# Fitting a nanobody to a charged helical surface

How do you grip a surface where opposite charges sit side by side, right next to a hydrophobic patch? That is the problem on this helical face of a stress responsive alpha/beta barrel protein from Actinomycetes. A side chain that attracts one neighbour may repel the next, and burying any charge means stripping away its water.

Our structures are computer models, and every effect on binding is an estimate that no experiment has tested.

Here is the target: MVTHTLVFAFPADMTDEDRAEFFREGSALVLGTGFAETYRHWPHVPLTDAVGQVLAPVFTPSAMAQVECRDFAAMRRLFAHPSLAAFVGRWQSRFPYQAVSVNTGPAQPE

And here is the starting nanobody: QVQLVESGGGLVQVGGSLRLSCVVSGSFDSILLMGWYRQAPGKRREMVADIDSRGQTYYAGSVKGRFTISRDNAKKTSYLQMNNVKPEDTGVYYCRLLSVDDYWGQGTQVTVSS

Computed backbone of the complex, before any changes:
């Protein structure tokens, strides 16, 4: 299994209802391609203690999502799917959100 | 080239039932999501129900337990069964198809009378 992790920063005018729509459509698309095994997402839970006292973060998160694929070949096919580009385009036009992502493989046996 | 044709709208009494149908024609990629949205006068268009290619369904809180979405992939049709309708269910109901592109029908009026 390989994982694509996304961390989102949603604009302030993107309501909870809009965010639910975003993840509902994203889940239907990602799982509907057949190239993803799982799709999960979580809202960010702010912590206000010492960890939350970082005063100059470059990126303030709103939510996280994770997509698991069988292998990187399946992940590349998912990324190449035209519906994904269309989804990103539609939602960026409505709400110019930011995201960072990372792709990780299985832990190296050493 | 993709057309969505809604049918089944009309007048229905409070507590009654109505079934909406949406037939999709034309050439398109795989259907990822089919859904129904509604708009009352002076209000924003809102999601009523969605169904994805795996059969997973989603409902607005205001219709959960009363409305049921289904799809017939062979007929390229989605259905919205509306039971126990309320005056607040009045509005124009739009069929939606999400594939590579996002397609919408022209809408069908549902009017709930007391």
């Amino acid at each position: 299994m390989v994982t694509h992790t996304l961390v989102f920063a949603f604009p302030a005018d993107m309501t909870d209802e809009d965010r639910a729509e975003f993840f509902r459509e994203g889940s239907a698309l990602v799982l509907g391609t057949g190239f993803a095994e799982t799709y999960r997402h979580w809202p960010h839970v702010p912590l206000t203690d010492a960890v939350g006292q970082v005063l100059a973060p470059v990126f303030t998160p709103s939510a996280m999502a994770q997509v698991e694929c069988r292998d990187f070949a399946a992940m590349r096919r998912l990324f190449a799917h035209p519906s994904l580009a269309a989804f990103v385009g539609r939602w960026q036009s409505r709400f110019p959100y930011q995201a960072v992502s990372v792709n990780t493989g299985p832990a190296q046996p050493e | 080239q993709v057309q969505l044709v809604e049918s089944g709208g009309g007048l229905v009494q409070v507590g009654g039932s109505l079934r909406l149908s949406c037939v999709v024609s034309g050439s398109f990629d795989s259907i990822l999501l089919m859904g129904w949205y509604r708009q009352a006068p002076g209000k924003r268009r809102e999601m009523v129900a969605d169904i994805d290619s795996r059969g997973q369904t989603y409902y607005a809180g205001s219709v959960k337990g009363r409305f049921t979405i289904s799809r017939d992939n062979a007929k390229k049709t989605s259905y919205l069964q509306m039971n126990n309708v309320k005056p607040e269910d009045t509005g124009v109901y739009y069929c939606r198809l999400l594939s590579v592109d996002d397609y919408w029908g022209q809408g069908t009026q549902v009017t709930v009378s007391s």

We number sequentially along each chain, without an antibody numbering scheme. On the target, E21, R24, E25 and R90 supply charge, while A28, L29 and L31 offer nonpolar surface. Each step makes a swap in the parent sequence, the best nanobody so far, and is judged against it.

## 1. R54L

R54L weakens the modelled interaction. In the parent, this CDR2 arginine lies against the target's L31, so leucine might seem a natural partner. Yet the variant has no reliable placement, leaving us unable to say which contacts suffer.

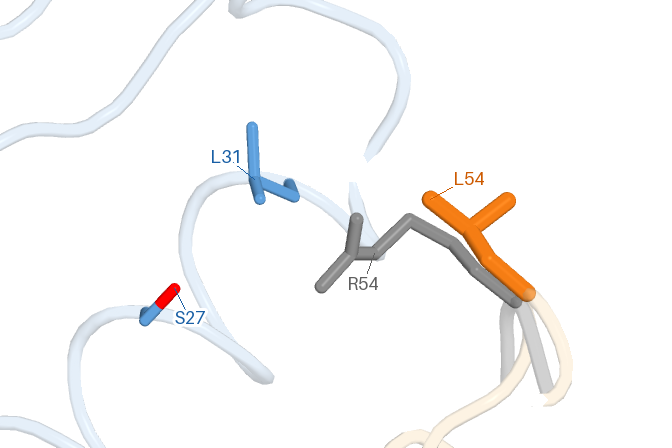
R54L near target S27 and L31, with the old side chain gray, the new one orange and target residues blue. Here and below, any dashes link polar atoms that lie close in one sampled model; some don't hold up in repeat predictions, and the text doesn't count them.

## 2. I51L

With I51L, the modelled interaction gets stronger, and we carry the swap forward. Neither side chain at this CDR2 position makes lasting contact with the target, so contacts don't explain the gain. Perhaps moving the branch point helps the loop settle.

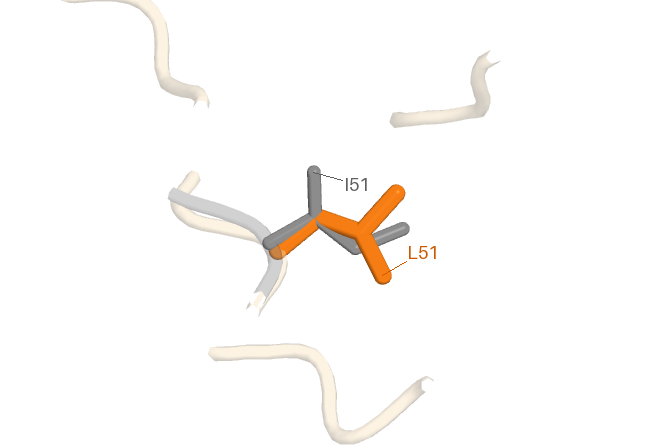
I51L, with no target residue near enough to draw.

## 3. D50W

D50W makes the modelled interaction much weaker. The CDR2 aspartate rests against the target's R24 and forms a salt bridge, a close pairing of opposite charges. Tryptophan is bulky and neutral, and with it the nanobody has no convincing position on the target.

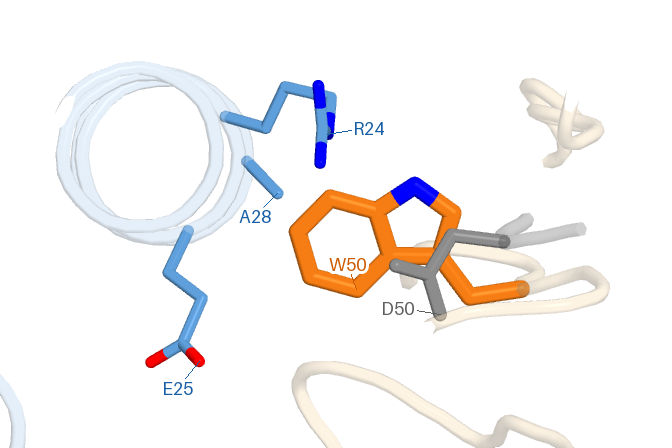
D50W beside target R24, E25 and A28.

## 4. Y58R

Y58R strengthens the modelled interaction and joins the parent sequence. The CDR2 tyrosine leans on the target's R24. Arginine keeps that contact and adds a salt bridge to target E21, apparently worth the cost of bringing positive charges together.

The neighbours adjust too. The nanobody's framework Y37 now touches and hydrogen-bonds to E21, its M47 loses touch with R24, and its D50 comes close to the like-charged E21.

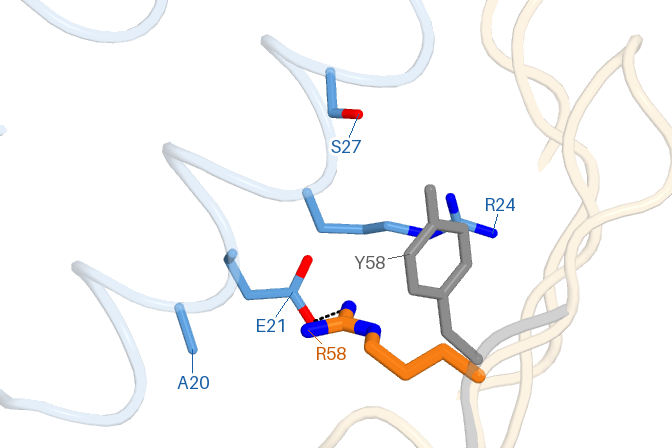
Y58R among target A20, E21, R24 and S27.

## 5. L33G

After L33G, the modelled interaction is far weaker. This CDR1 leucine covers the target's A28, and the glycine variant cannot be placed with confidence. Removing the side chain probably leaves a gap and may also loosen the loop.

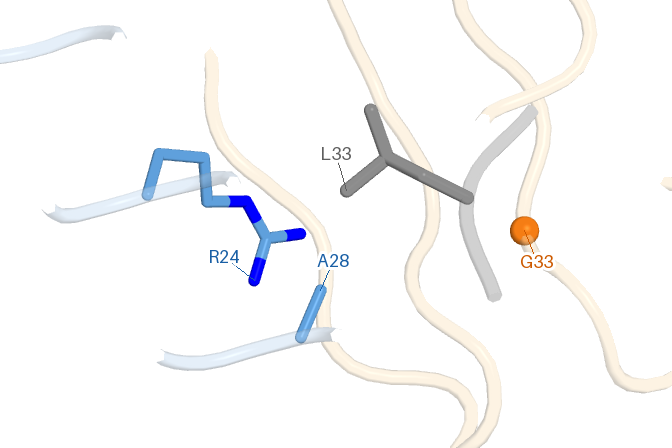
L33G near target R24 and A28, with the variant laid onto the parent's pose.

## 6. D50E

D50E sharply weakens the modelled interaction. That may surprise you, because glutamate keeps both the contact and the salt bridge with target R24. Look around it, though: the nanobody's Y37 loses its hold on target E21, and its D52 no longer nestles against R24. One extra methylene seems enough to disturb the surrounding fit.

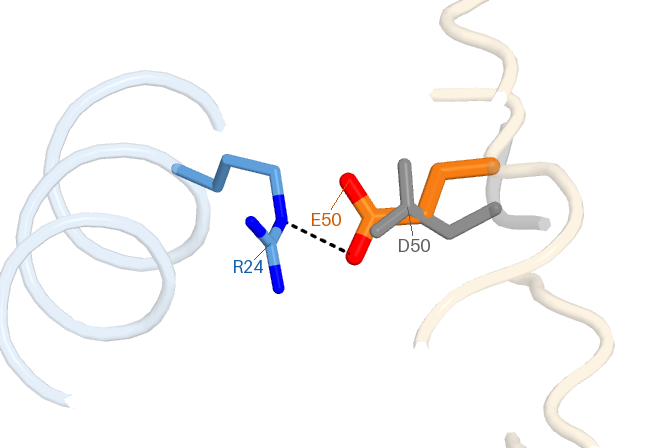
D50E next to target R24.

## 7. D52N

The modelled interaction weakens with D52N. In the parent, this CDR2 aspartate touches target R24 and A28 and forms a salt bridge with R24. Asparagine, similar in shape but neutral, keeps only the A28 contact.

The nanobody's R54 gains hydrogen bonds to the target backbone at A36 and E37, and D50 is no longer close to target E21. These changes apparently cannot repay the lost charge pairing.

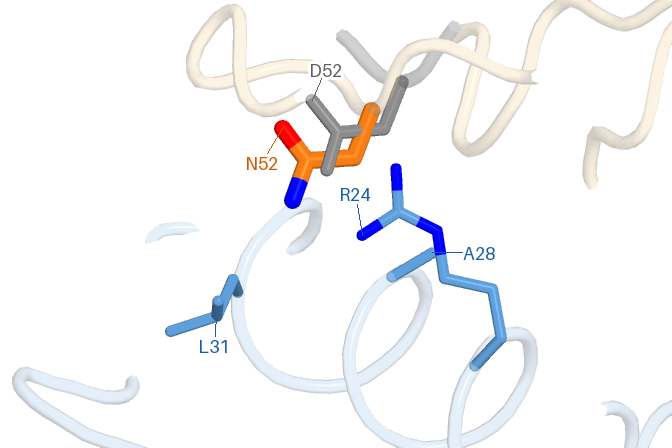
D52N with target R24, A28 and L31.

## 8. T57D

T57D leaves the modelled interaction about where it was, so the parent stays. Threonine and aspartate at this CDR2 position both merely graze target R24. A negative charge seems to earn little unless it is placed to pair properly.

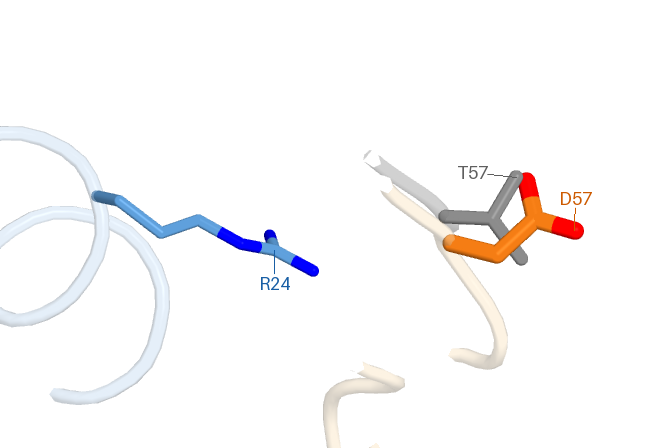
T57D in the vicinity of target R24.

## 9. T57W

T57W makes no appreciable difference to the modelled interaction, and we keep threonine. Even tryptophan only brushes target R24. Tolerance of both charge and bulk suggests that this position lies at the edge of the interface.

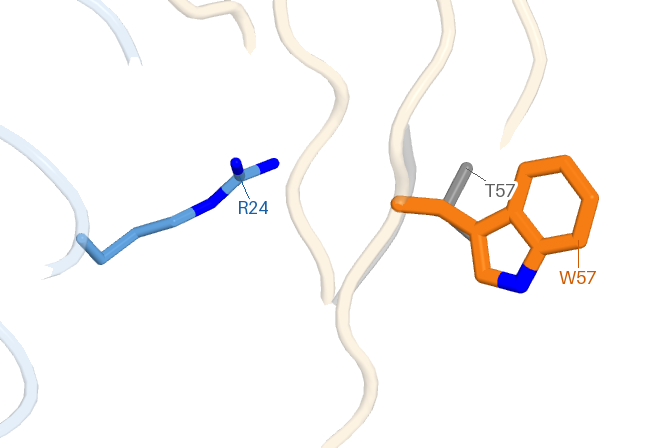
T57W in the vicinity of target R24.

## 10. R54Y

With R54Y, the modelled interaction becomes much weaker. Tyrosine still lies against target L31, while elsewhere the nanobody's Y37 sits less closely against target E21. That hardly explains so large a loss. Since leucine also falls short here, arginine's charge or flexible reach may matter.

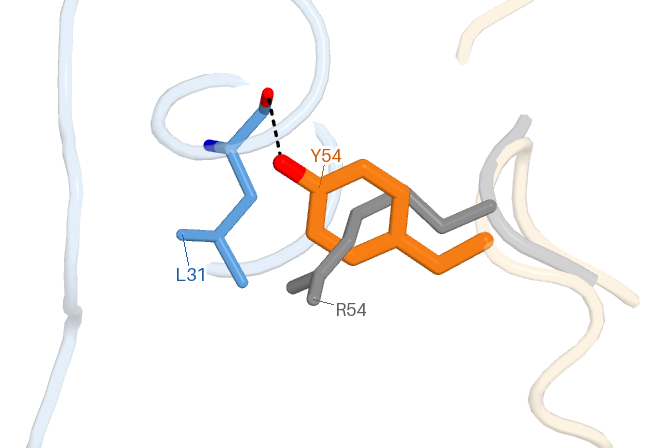
R54Y alongside target L31.

## 11. D52F

D52F greatly weakens the modelled interaction. The aspartate fits against target R24 and A28, whereas phenylalanine yields no dependable binding geometry. Like asparagine, it gives up the charge that pairs with R24, and its bulk may explain why it fares worse.

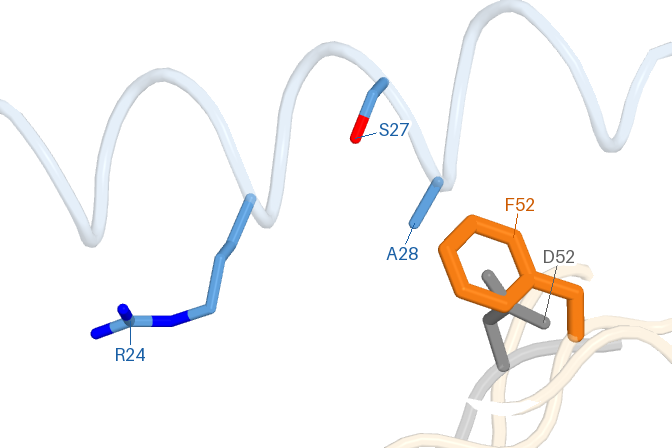
D52F among target R24, S27 and A28.

## 12. D50G

For D50G, the modelled interaction is far weaker. Glycine removes the charge that lies near target E21, but also the side chain that pairs with R24, and the complex has no trustworthy arrangement. Crowding alone is therefore unlikely to explain this position's sensitivity.

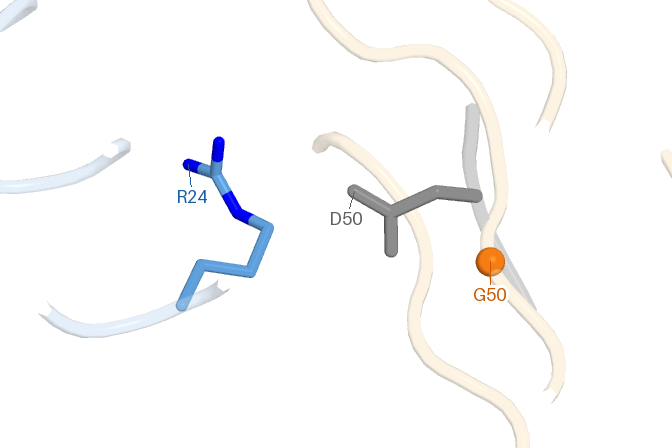
D50G next to target R24.

## 13. L32V

L32V gives a stronger modelled interaction, and the parent sequence takes it up. The CDR1 leucine touches target L29, while the shorter valine touches both A28 and L29. The nanobody's R54 also gains contact with target G32. A more compact side chain may let the loops sit closer to the helix.

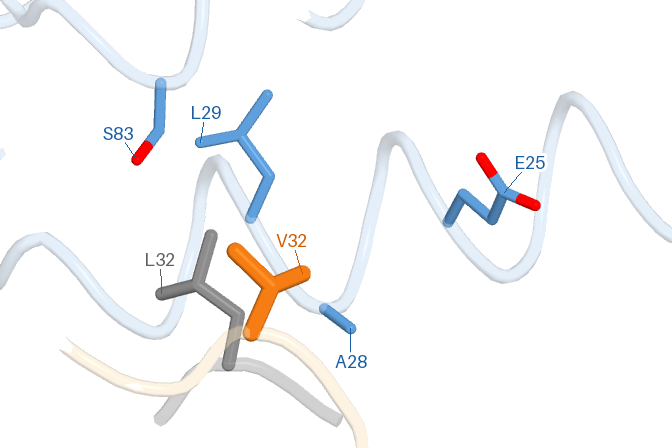
L32V surrounded by target E25, A28, L29 and S83.

## 14. D50S

D50S leaves the modelled interaction much weaker. Serine can hydrogen-bond, but it cannot reproduce aspartate's salt bridge to target R24, and the nanobody's placement becomes uncertain. Being small and polar appears insufficient.

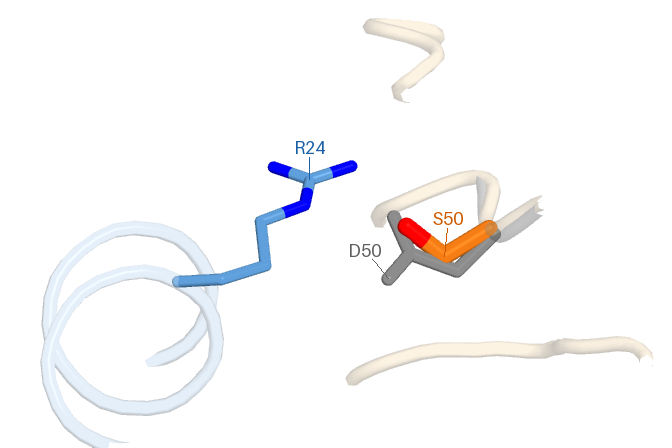
D50S near target R24, with the variant laid onto the parent's pose.

## 15. D50F

The modelled interaction weakens steeply with D50F. An aromatic ring can in principle stack against an arginine such as target R24, but as with tryptophan, no credible complex emerges. Taken together, the swaps here suggest a need for both aspartate's charge and its length.

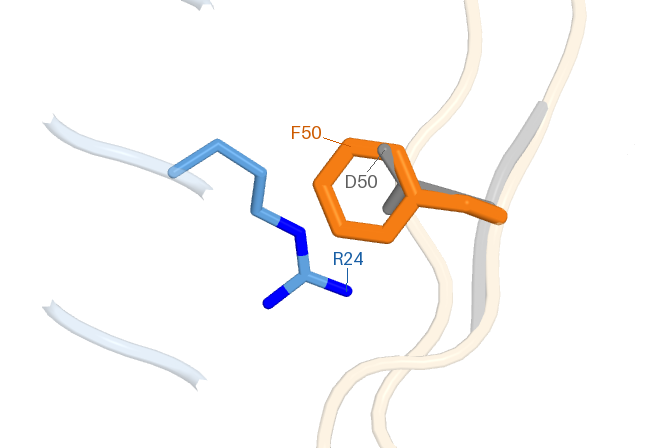
D50F near target R24, with the variant laid onto the parent's pose.

## 16. R96M

R96M produces a far weaker modelled interaction. This CDR3 arginine forms a salt bridge with target E25 while sitting close to the positive target R90. Methionine would relieve that repulsion, but the variant has no well-defined position. The salt bridge is probably worth more than the repulsion costs.

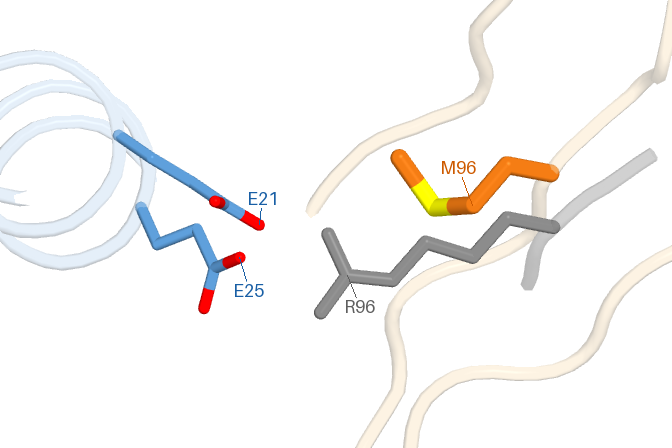
R96M near target E21 and E25.

## 17. L98Y

With L98Y, the modelled interaction gets much weaker. The CDR3 leucine rests against target E25. Tyrosine keeps that contact and also touches and hydrogen-bonds to target R90. The backbone of the nanobody's V100 gains a hydrogen bond to R90, and its R96 is no longer near that positive charge.

All this sounds favorable, so the contacts don't account for the loss. Additional contacts need not mean stronger predicted binding.

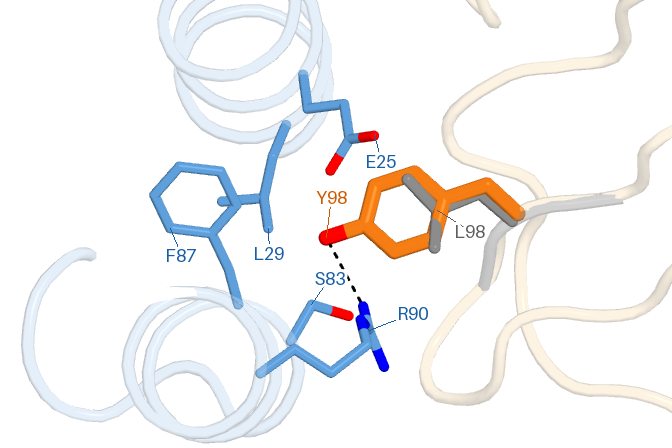
L98Y amid target E25, L29, S83, F87 and R90.

## What this target wants

The best design carries L32V+I51L+Y58R. Its modelled interaction is much stronger than the starting nanobody's, and its interface is predicted with confidence.

Here is its sequence: QVQLVESGGGLVQVGGSLRLSCVVSGSFDSIVLMGWYRQAPGKRREMVADLDSRGQTRYAGSVKGRFTISRDNAKKTSYLQMNNVKPEDTGVYYCRLLSVDDYWGQGTQVTVSS

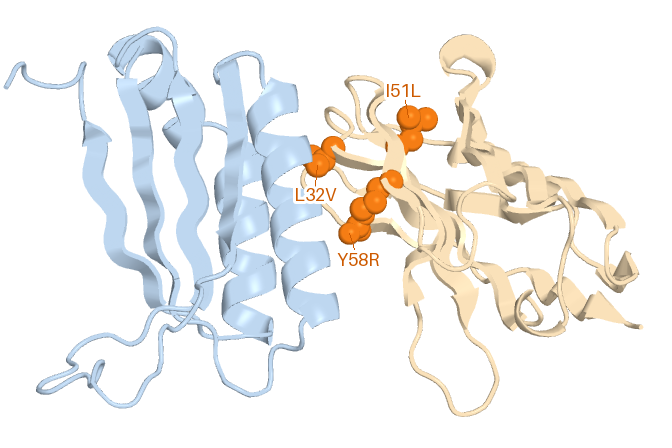
The final complex, with the target pale blue, the nanobody pale orange and the side chains changed by L32V+I51L+Y58R as orange spheres.

The predictions favor well-placed opposite charges along the target's helix. The nanobody's D50 and D52 pair with target R24, helped by a backbone hydrogen bond from Q56. Its R58 and Y37 engage target E21, and its R96 pairs with E25. Nearby like charges appear tolerable when these pairings hold.

For the nonpolar patch, the predictions favor the nanobody's compact V32 against target A28 and L29, with L33 spanning R24, E25 and A28. They also prefer arginine at nanobody position 54, beside target L31 and G32, and leucine at 51 and 98. Position 57 accepts very different side chains without benefit.

What they disfavor in the nanobody is neutralizing D50, D52 or R96, lengthening D50, stripping away L33's side chain, or putting the tested aromatic rings at 50, 52, 54 or 98.